Substitutions in an antibody Fv modelled against a hemerythrin HHE domain protein

A tryptophan flanked by binder side chains marked the helical site studied here, on the hemerythrin HHE cation binding domain protein from Sphingomonadales. Around it, alanines and larger aliphatic residues mingled with arginines and aspartates.

Target sequence: MMDMTALRGQHEQISLTARQLAQATSDTGTPQSVAALRWSLARQLIAHLALEDRILYPAMQRAPDAAARQTAAQLQGETGALADRFTRYMADWSDDRIAREWSAFCAETRLILAALAERVDRENRTLYPLADQQRRPTPPVARAS

Starting Fv: VH: QVQLQESGPGLVKPSETLSLTCTVSGFSTRYQILHWVRQAPGKGLEWLGVILGKIAVYYNTPFTSRLTISVDTSKNQFSLKLSSVTAADTAVYYCAREYVDSLDHWGQGTLVTVSS VL: EIVLTQSPDFQSVTPKEKVTITCRASQSIGSSLHWYQQKPDQSPKLLIKHASTLESGIPSRFSGSGSGTDFTLTINSLEAEDAATYYCQQSHLPSFTFGQGTKLEIK

Folding the sequences together gives this model.
């Protein structure tokens, strides 16, 4: 069953944590401890992607509207690329490297957070409304051919 | 539906490496948050560590020098390796999935006995 | 590390009684506290998430309350099948920890 309330709630949590990390990295001259924020964001993102893959994208692949199917397929592909980029970001920036290269870390964090925010916004503005439109209110009845 | 199944040898000799696999069905391991938890006979639950798909791994502090948790997304499998085992590592080992901060699905557990 | 201390360690109870189990955290964890039931020779089962939210499929006689450092699991009108060990667990920090467990037995 598709539950857009849960997905939108995850967006709110991701956005809150992303803003906190953006604030913590806003001063490139003042290193801060960010491990807890990065960990929280990673957990929130992977849980969100898992829910989209389990519920949202399978339902959209079966949507009667061809434009909705095409939009969902495009965004699903782009999600994979964003997830890979986030994976490399987390792996490339160990706590030791963050301490040594704080300014460069802030710059890369700004870029990945902007990509995440753009994706969340597109899902909220485009994908999720299309998913709402594809709902089937008709009671389950065996489909005779 | 998420299903988790631990597998591996039930008997491991002291000083060797305990190696376990958790097979996940129903979902890609790329986006799964999976924990390993163990329970010595008659004792409570002990958290060992967590892996966020391929993104990150975090270990319980006493185990950081001996524990490796990994994922093979092509096989939908998570792995646990615990080196230099002793009798104190005898336990039932569980894998468990995290969803929104709680462990909502657990495997059935596998007993590993460390004995000569 | 966040230490969770449960009370009591063990309780022998009569069916139909109200049972209360407490969990105290060594620092504030908000509502990031979850309860599990483990019957003999079985895996743990999630009962309550986020201090007070009942997991789907769990009987309504189970409830949870609390926030911060003090949390309570309540079983209203205990059933024989509720004989089990109960654990609290925190997810406030990346390193999860469990309480030591509370074993309930039926008289």

Every structure and effect reported came from a predictive model, and none was measured. Binder residues are marked HC (heavy chain) or LC (light chain) and numbered sequentially along each chain, not by an antibody scheme; unmarked residues belong to the target. Each step modified the incumbent, the best design up to that point.

1. In silico, the affinity of the HC Y31M, I33V, R97S and D101R variant fell far below that of the starting design. No reliable pose emerged. Previously, HC Y31 had lain against I46, L49, A50, D53 and A83, HC I33 against R43 and I46, and HC D101 had paired with R43. Losing the ring or confronting R43 with another arginine could each have contributed.

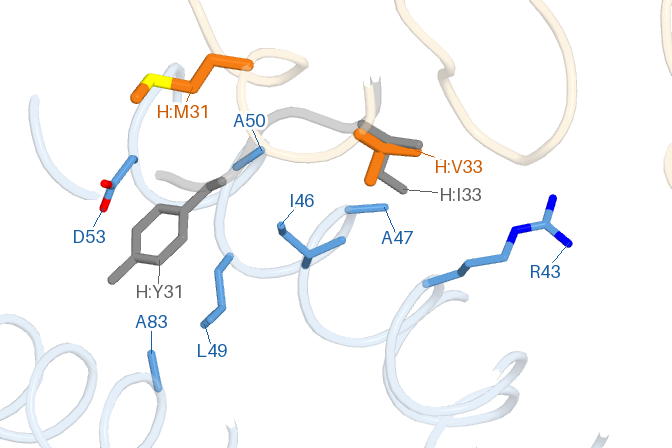
HC Y31M and I33V laid onto the earlier pose near target R43, I46 and A50, with old side chains gray, new ones orange and target residues blue. Dashes in these pictures mark polar contacts in a single prediction; some don't hold up in repeat predictions, and the text doesn't count them.

2. When the binder carried HC F27E and Y58R, its predicted affinity rose, and this variant became the incumbent. In CDR-H2, HC R58 kept the contact with W39 and added a salt bridge to D95, while HC E27 gave up the phenylalanine's packing against R54. Arginine can lie along an indole and still reach a carboxylate, a plausible benefit, although neither substitution was tested alone.

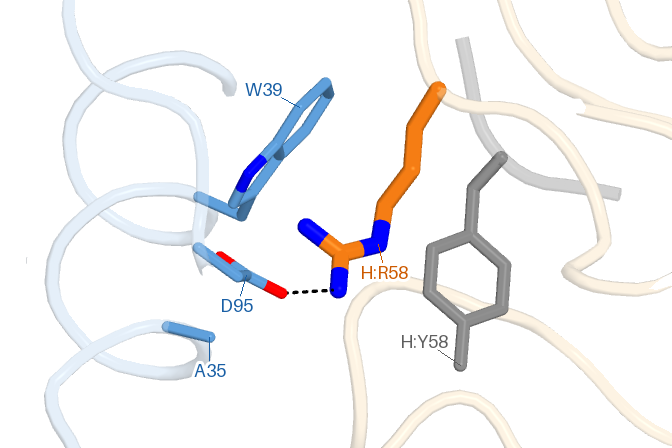
HC Y58R beside target A35, W39 and D95.

3. The CDR-H2 substitution HC K54E was predicted to leave binding about as it was, and was not retained. Lysine and glutamate both merely grazed T87, suggesting that charge mattered little at this peripheral position.

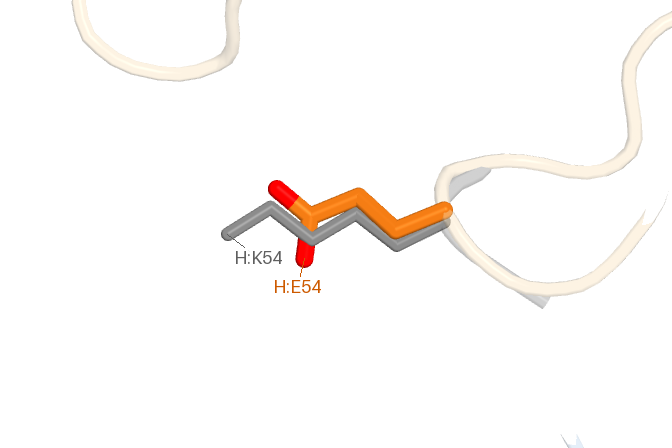
HC K54E, with no target residue near enough to be drawn.

4. The computed affinity of the variant combining HC E27F, V57T and R58Y with LC S95L declined relative to the incumbent, which was kept. HC F27 regained its contact with R54, but HC Y58 met W39 without the bridge to D95. Neither HC T57 nor LC L95 engaged the target consistently. The missing bridge was one possible cause, inseparable from the other changes.

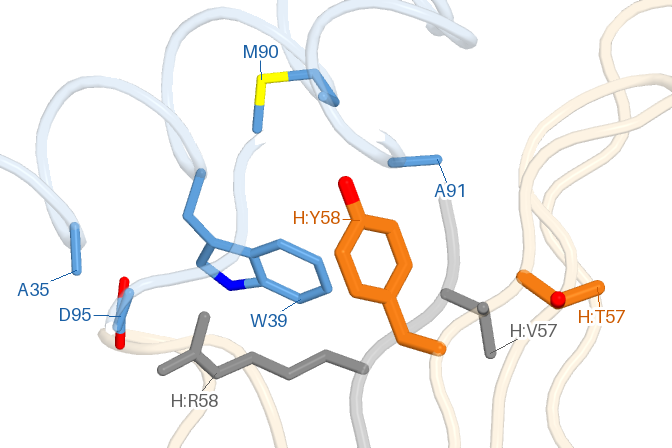
HC R58Y and V57T near target W39, M90, A91 and D95.

5. With HC Y31Q and R58Y in the binder, predicted affinity fell steeply, and the pair was discarded. The complex could not be modelled with confidence. As in step 1, a flexible side chain had replaced the HC 31 ring covering I46, L49, A50 and D53, hinting that this patch preferred an aromatic partner, though the arginine paired with D95 was also gone.

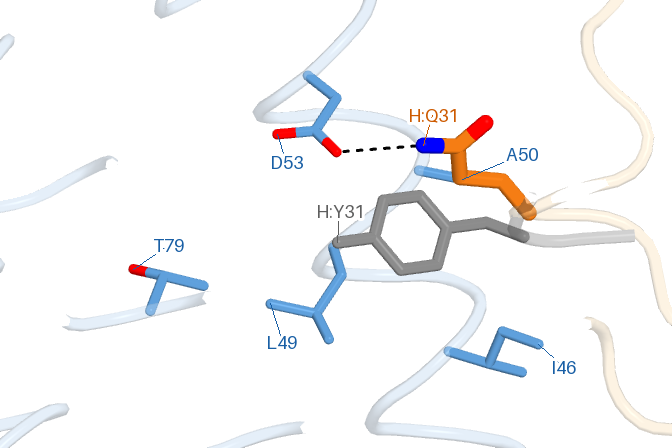
HC Y31Q near target I46, L49, A50 and D53.

6. HC G53L, in CDR-H2, greatly strengthened modelled binding and was carried forward. Glycine had only brushed I46, whereas leucine settled against I46, A83 and T87, apparently filling a vacant, largely nonpolar space. The neighbouring loop also engaged: HC E27 formed a salt bridge with R54, and HC T29 met A50 and hydrogen-bonded to D53. HC Y31 and HC I55 ceded their contacts with I46.

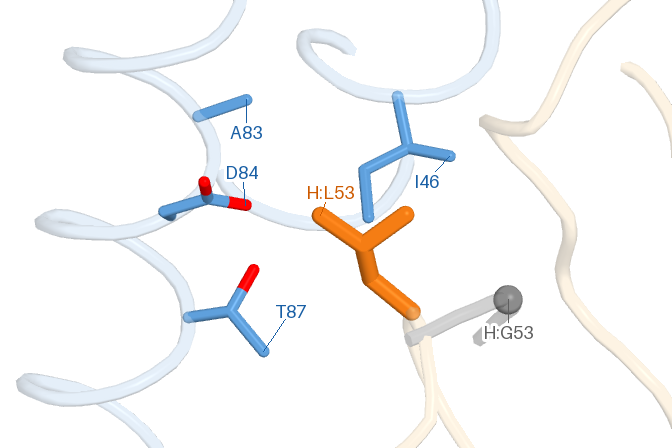
HC G53L among target I46, A83, D84 and T87.

7. In silico, the affinity of the HC S28A variant was on par with the incumbent, which stayed in place. This CDR-H1 serine had skirted D53 and R54, and alanine skirted D53 alone, so the hydroxyl appeared dispensable.

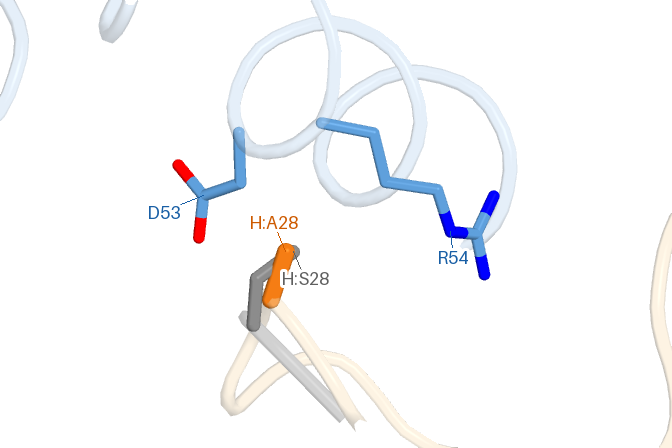
HC S28A beside target D53 and R54.

8. When the binder carried HC E27F and R58Y, its expected affinity held roughly steady, and the incumbent was unchanged. The salt bridges to R54 and D95 disappeared, but HC Y58 stayed on W39 and hydrogen-bonded to D95, while HC D101 paired with R43. These replacements may have compensated. With HC L53 present, the pair introduced in step 2 thus offered no clear advantage.

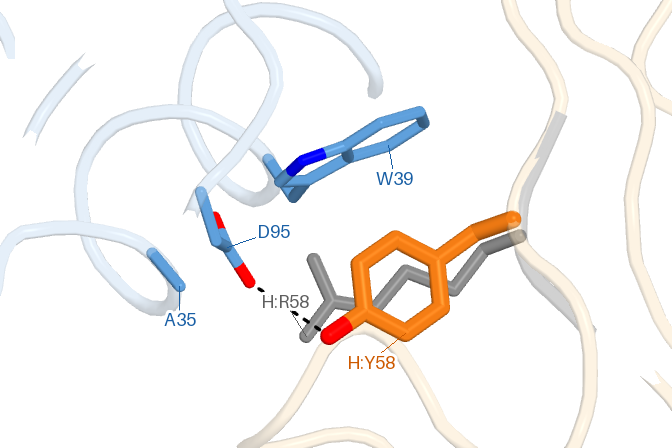
HC R58Y beside target A35, W39 and D95.

9. The CDR-H1 and CDR-H3 substitutions HC E27Y, R30H, Y31F and Y99Q together weakened predicted binding and were dropped. HC E27 had bridged to R54, HC R30 to D84, and HC Y99 had hydrogen-bonded to Q10 while resting on A47; their replacements made marginal contact at most. HC F31 preserved the tyrosine's packing and added T79, making the lost polar interactions the likelier explanation.

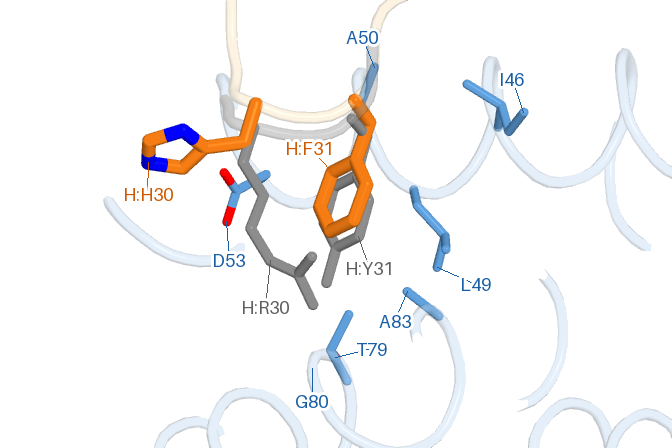
HC Y31F and R30H near target L49, A50, D53, T79, G80 and A83.

10. The computed affinity of the HC S28K and V100Q variant was comparable to the incumbent's, and neither substitution was adopted. Like the residues they replaced, HC K28 lay at the fringe of D53 and R54, and HC Q100 at the fringe of Q10 and A47. The longer polar side chains seemingly found no firm partner.

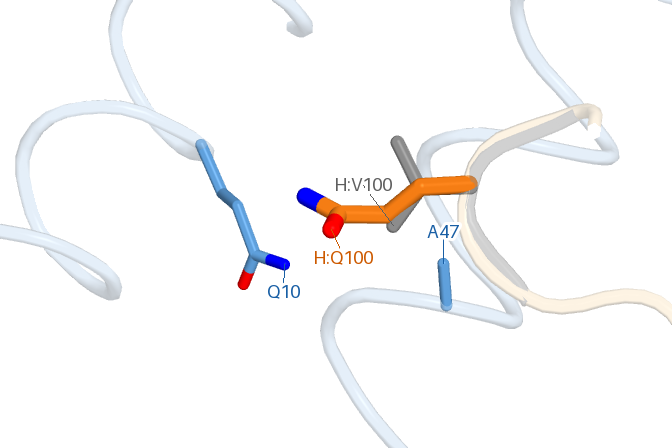
HC V100Q near target Q10 and A47.

11. With HC L53Q in the binder, predicted affinity dropped sharply, so leucine was kept. Glutamine scarcely reached I46 and no longer packed against A83 or T87, while HC I55 shifted from R88 and A91 toward I46 and F86. Because glutamine is similar in size to leucine but polar, this result and step 6 suggested that the site rewarded nonpolar bulk specifically.

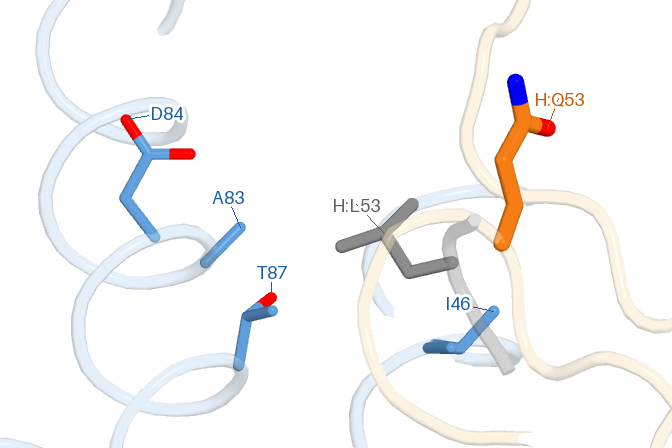
HC L53Q among target I46, A83, D84 and T87.

12. Spanning both chains, HC T29I, R58Y and S102A with LC I29V greatly weakened modelled binding and were rejected. HC I29 lost the threonine's packing on A50 and D53 and its hydrogen bond to D53, which an isoleucine side chain cannot donate. HC 102 and LC 29 had no stable target contact before or after, and HC Y58 behaved as in step 8. HC T29I was therefore the leading suspect, though not isolated.

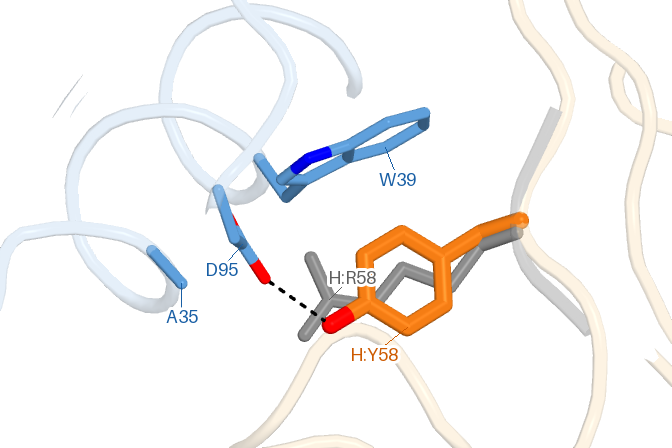
HC R58Y with target A35, W39 and D95.

13. In silico, the variant combining HC R30E, Y31F and L103F with LC S95P improved in affinity over the incumbent and replaced it. HC F31 covered L49, A50, D53 and A83 and extended to T79 and G80, while R43 gained a salt bridge from HC D101 and a hydrogen bond from the LC S91 backbone. HC E30 forfeited the arginine's bonds to G80 and D84. HC F103 and LC P95 lacked persistent target contacts but might have altered loop shape. No single substitution could be credited.

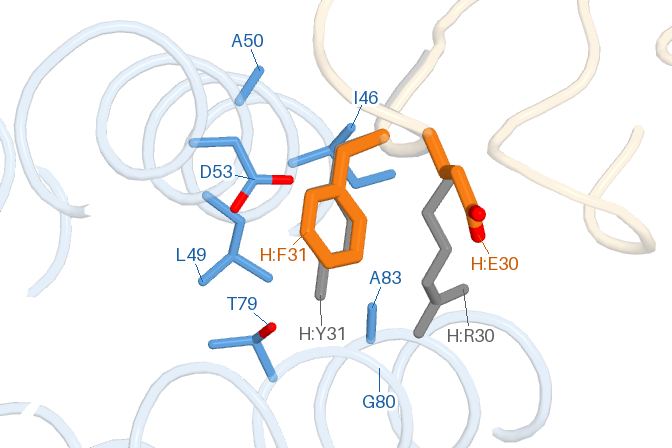
HC Y31F and R30E near target L49, A50, D53, T79, G80 and A83.

14. When the binder carried LC L93H, its predicted affinity fell markedly, and the incumbent stood. The CDR-L3 leucine had spanned A35 and A36, whereas histidine reached only A36, and neighbouring LC H92 lost its own contact there. Alanine methyl groups probably suited an aliphatic partner better than a polar ring, although these modest contact changes did not fully explain so large an effect.

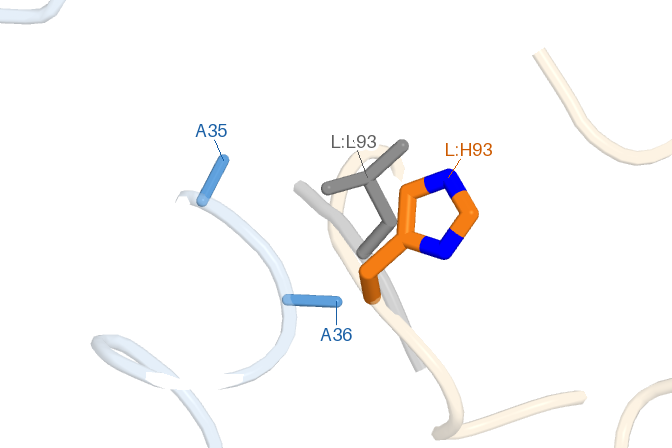
LC L93H beside target A35 and A36.

15. The CDR-H2 substitution HC A56Q weakened computed binding and was set aside. Glutamine exchanged alanine's contact with T87 for packing on M90 and A91 and a hydrogen bond to the A91 backbone. However, HC I55 lost R88 and A91, and HC F31 lost G80. The larger side chain may have made its contacts at its neighbours' expense.

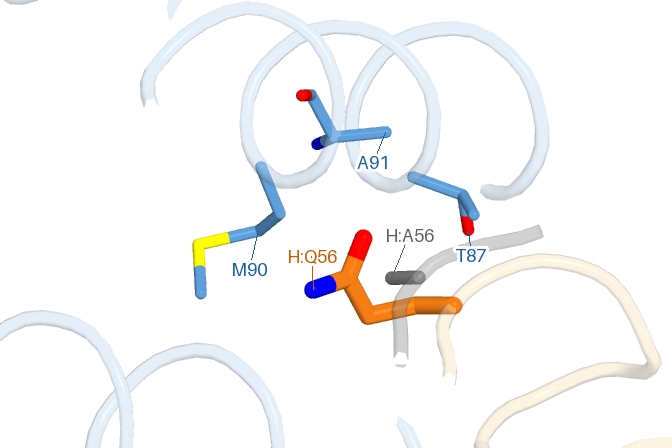
HC A56Q near target T87, M90 and A91.

16. The modelled affinity of the HC F31Y and LC L93T variant declined relative to the incumbent, and the pair was not kept. HC Y31 retained most of the ring's contacts but lost G80, and the shorter LC T93 met A36 without reaching A35. The latter loss echoed step 14, but either substitution could have been responsible.

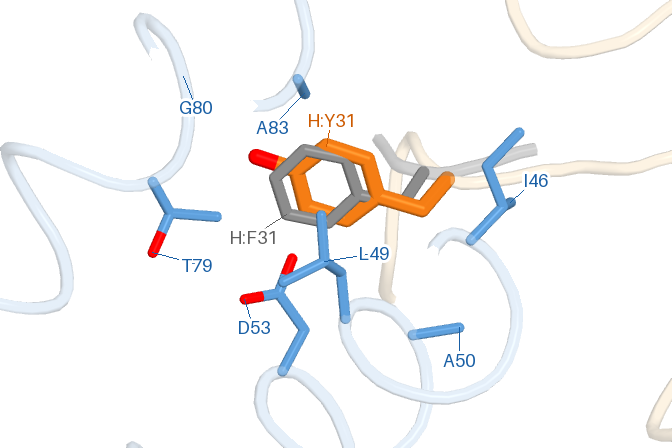
HC F31Y near target L49, A50, D53, T79, G80 and A83.

The best design overall was that of step 13, which carried HC F27E, R30E, Y31F, G53L, Y58R and L103F with LC S95P. Its interface was modelled with confidence, and its predicted binding far exceeded that of the start.

Final Fv: VH: QVQLQESGPGLVKPSETLSLTCTVSGESTEFQILHWVRQAPGKGLEWLGVILLKIAVRYNTPFTSRLTISVDTSKNQFSLKLSSVTAADTAVYYCAREYVDSFDHWGQGTLVTVSS VL: EIVLTQSPDFQSVTPKEKVTITCRASQSIGSSLHWYQQKPDQSPKLLIKHASTLESGIPSRFSGSGSGTDFTLTINSLEAEDAATYYCQQSHLPPFTFGQGTKLEIK

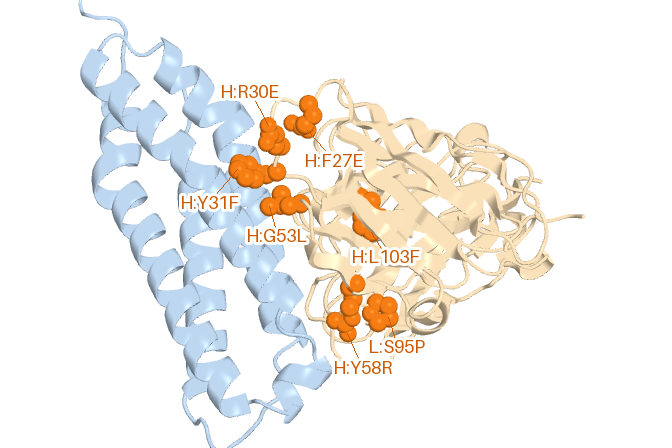
The whole final complex, with the target pale blue, the binder pale orange and side chains differing from the start as orange spheres.

Overall, the predictions favored nonpolar side chains fitted against the target's helices. The clearest cases, each isolated by a single substitution, were leucine at HC 53 against I46, A83 and T87, and leucine at LC 93 across A35 and A36. Combined substitutions pointed less directly to an aromatic ring at HC 31, over L49, A50 and A83, and to threonine at HC 29, hydrogen-bonded to D53.

In the favored arrangement, W39 was surrounded by HC V50, HC L52, LC P94 and HC 58, where arginine or tyrosine could also reach D95. Acidic HC E98 and HC D101 paired with R43, and HC Y99 bonded to Q10, although none was tested alone. Peripheral HC 28, 54 and 100 tolerated the changes tried without benefit. The predictions argued against glycine or glutamine at HC 53, histidine at LC 93, the added bulk of glutamine at HC 56 and, more tentatively, removal of the HC 31 ring or the HC 29 hydroxyl.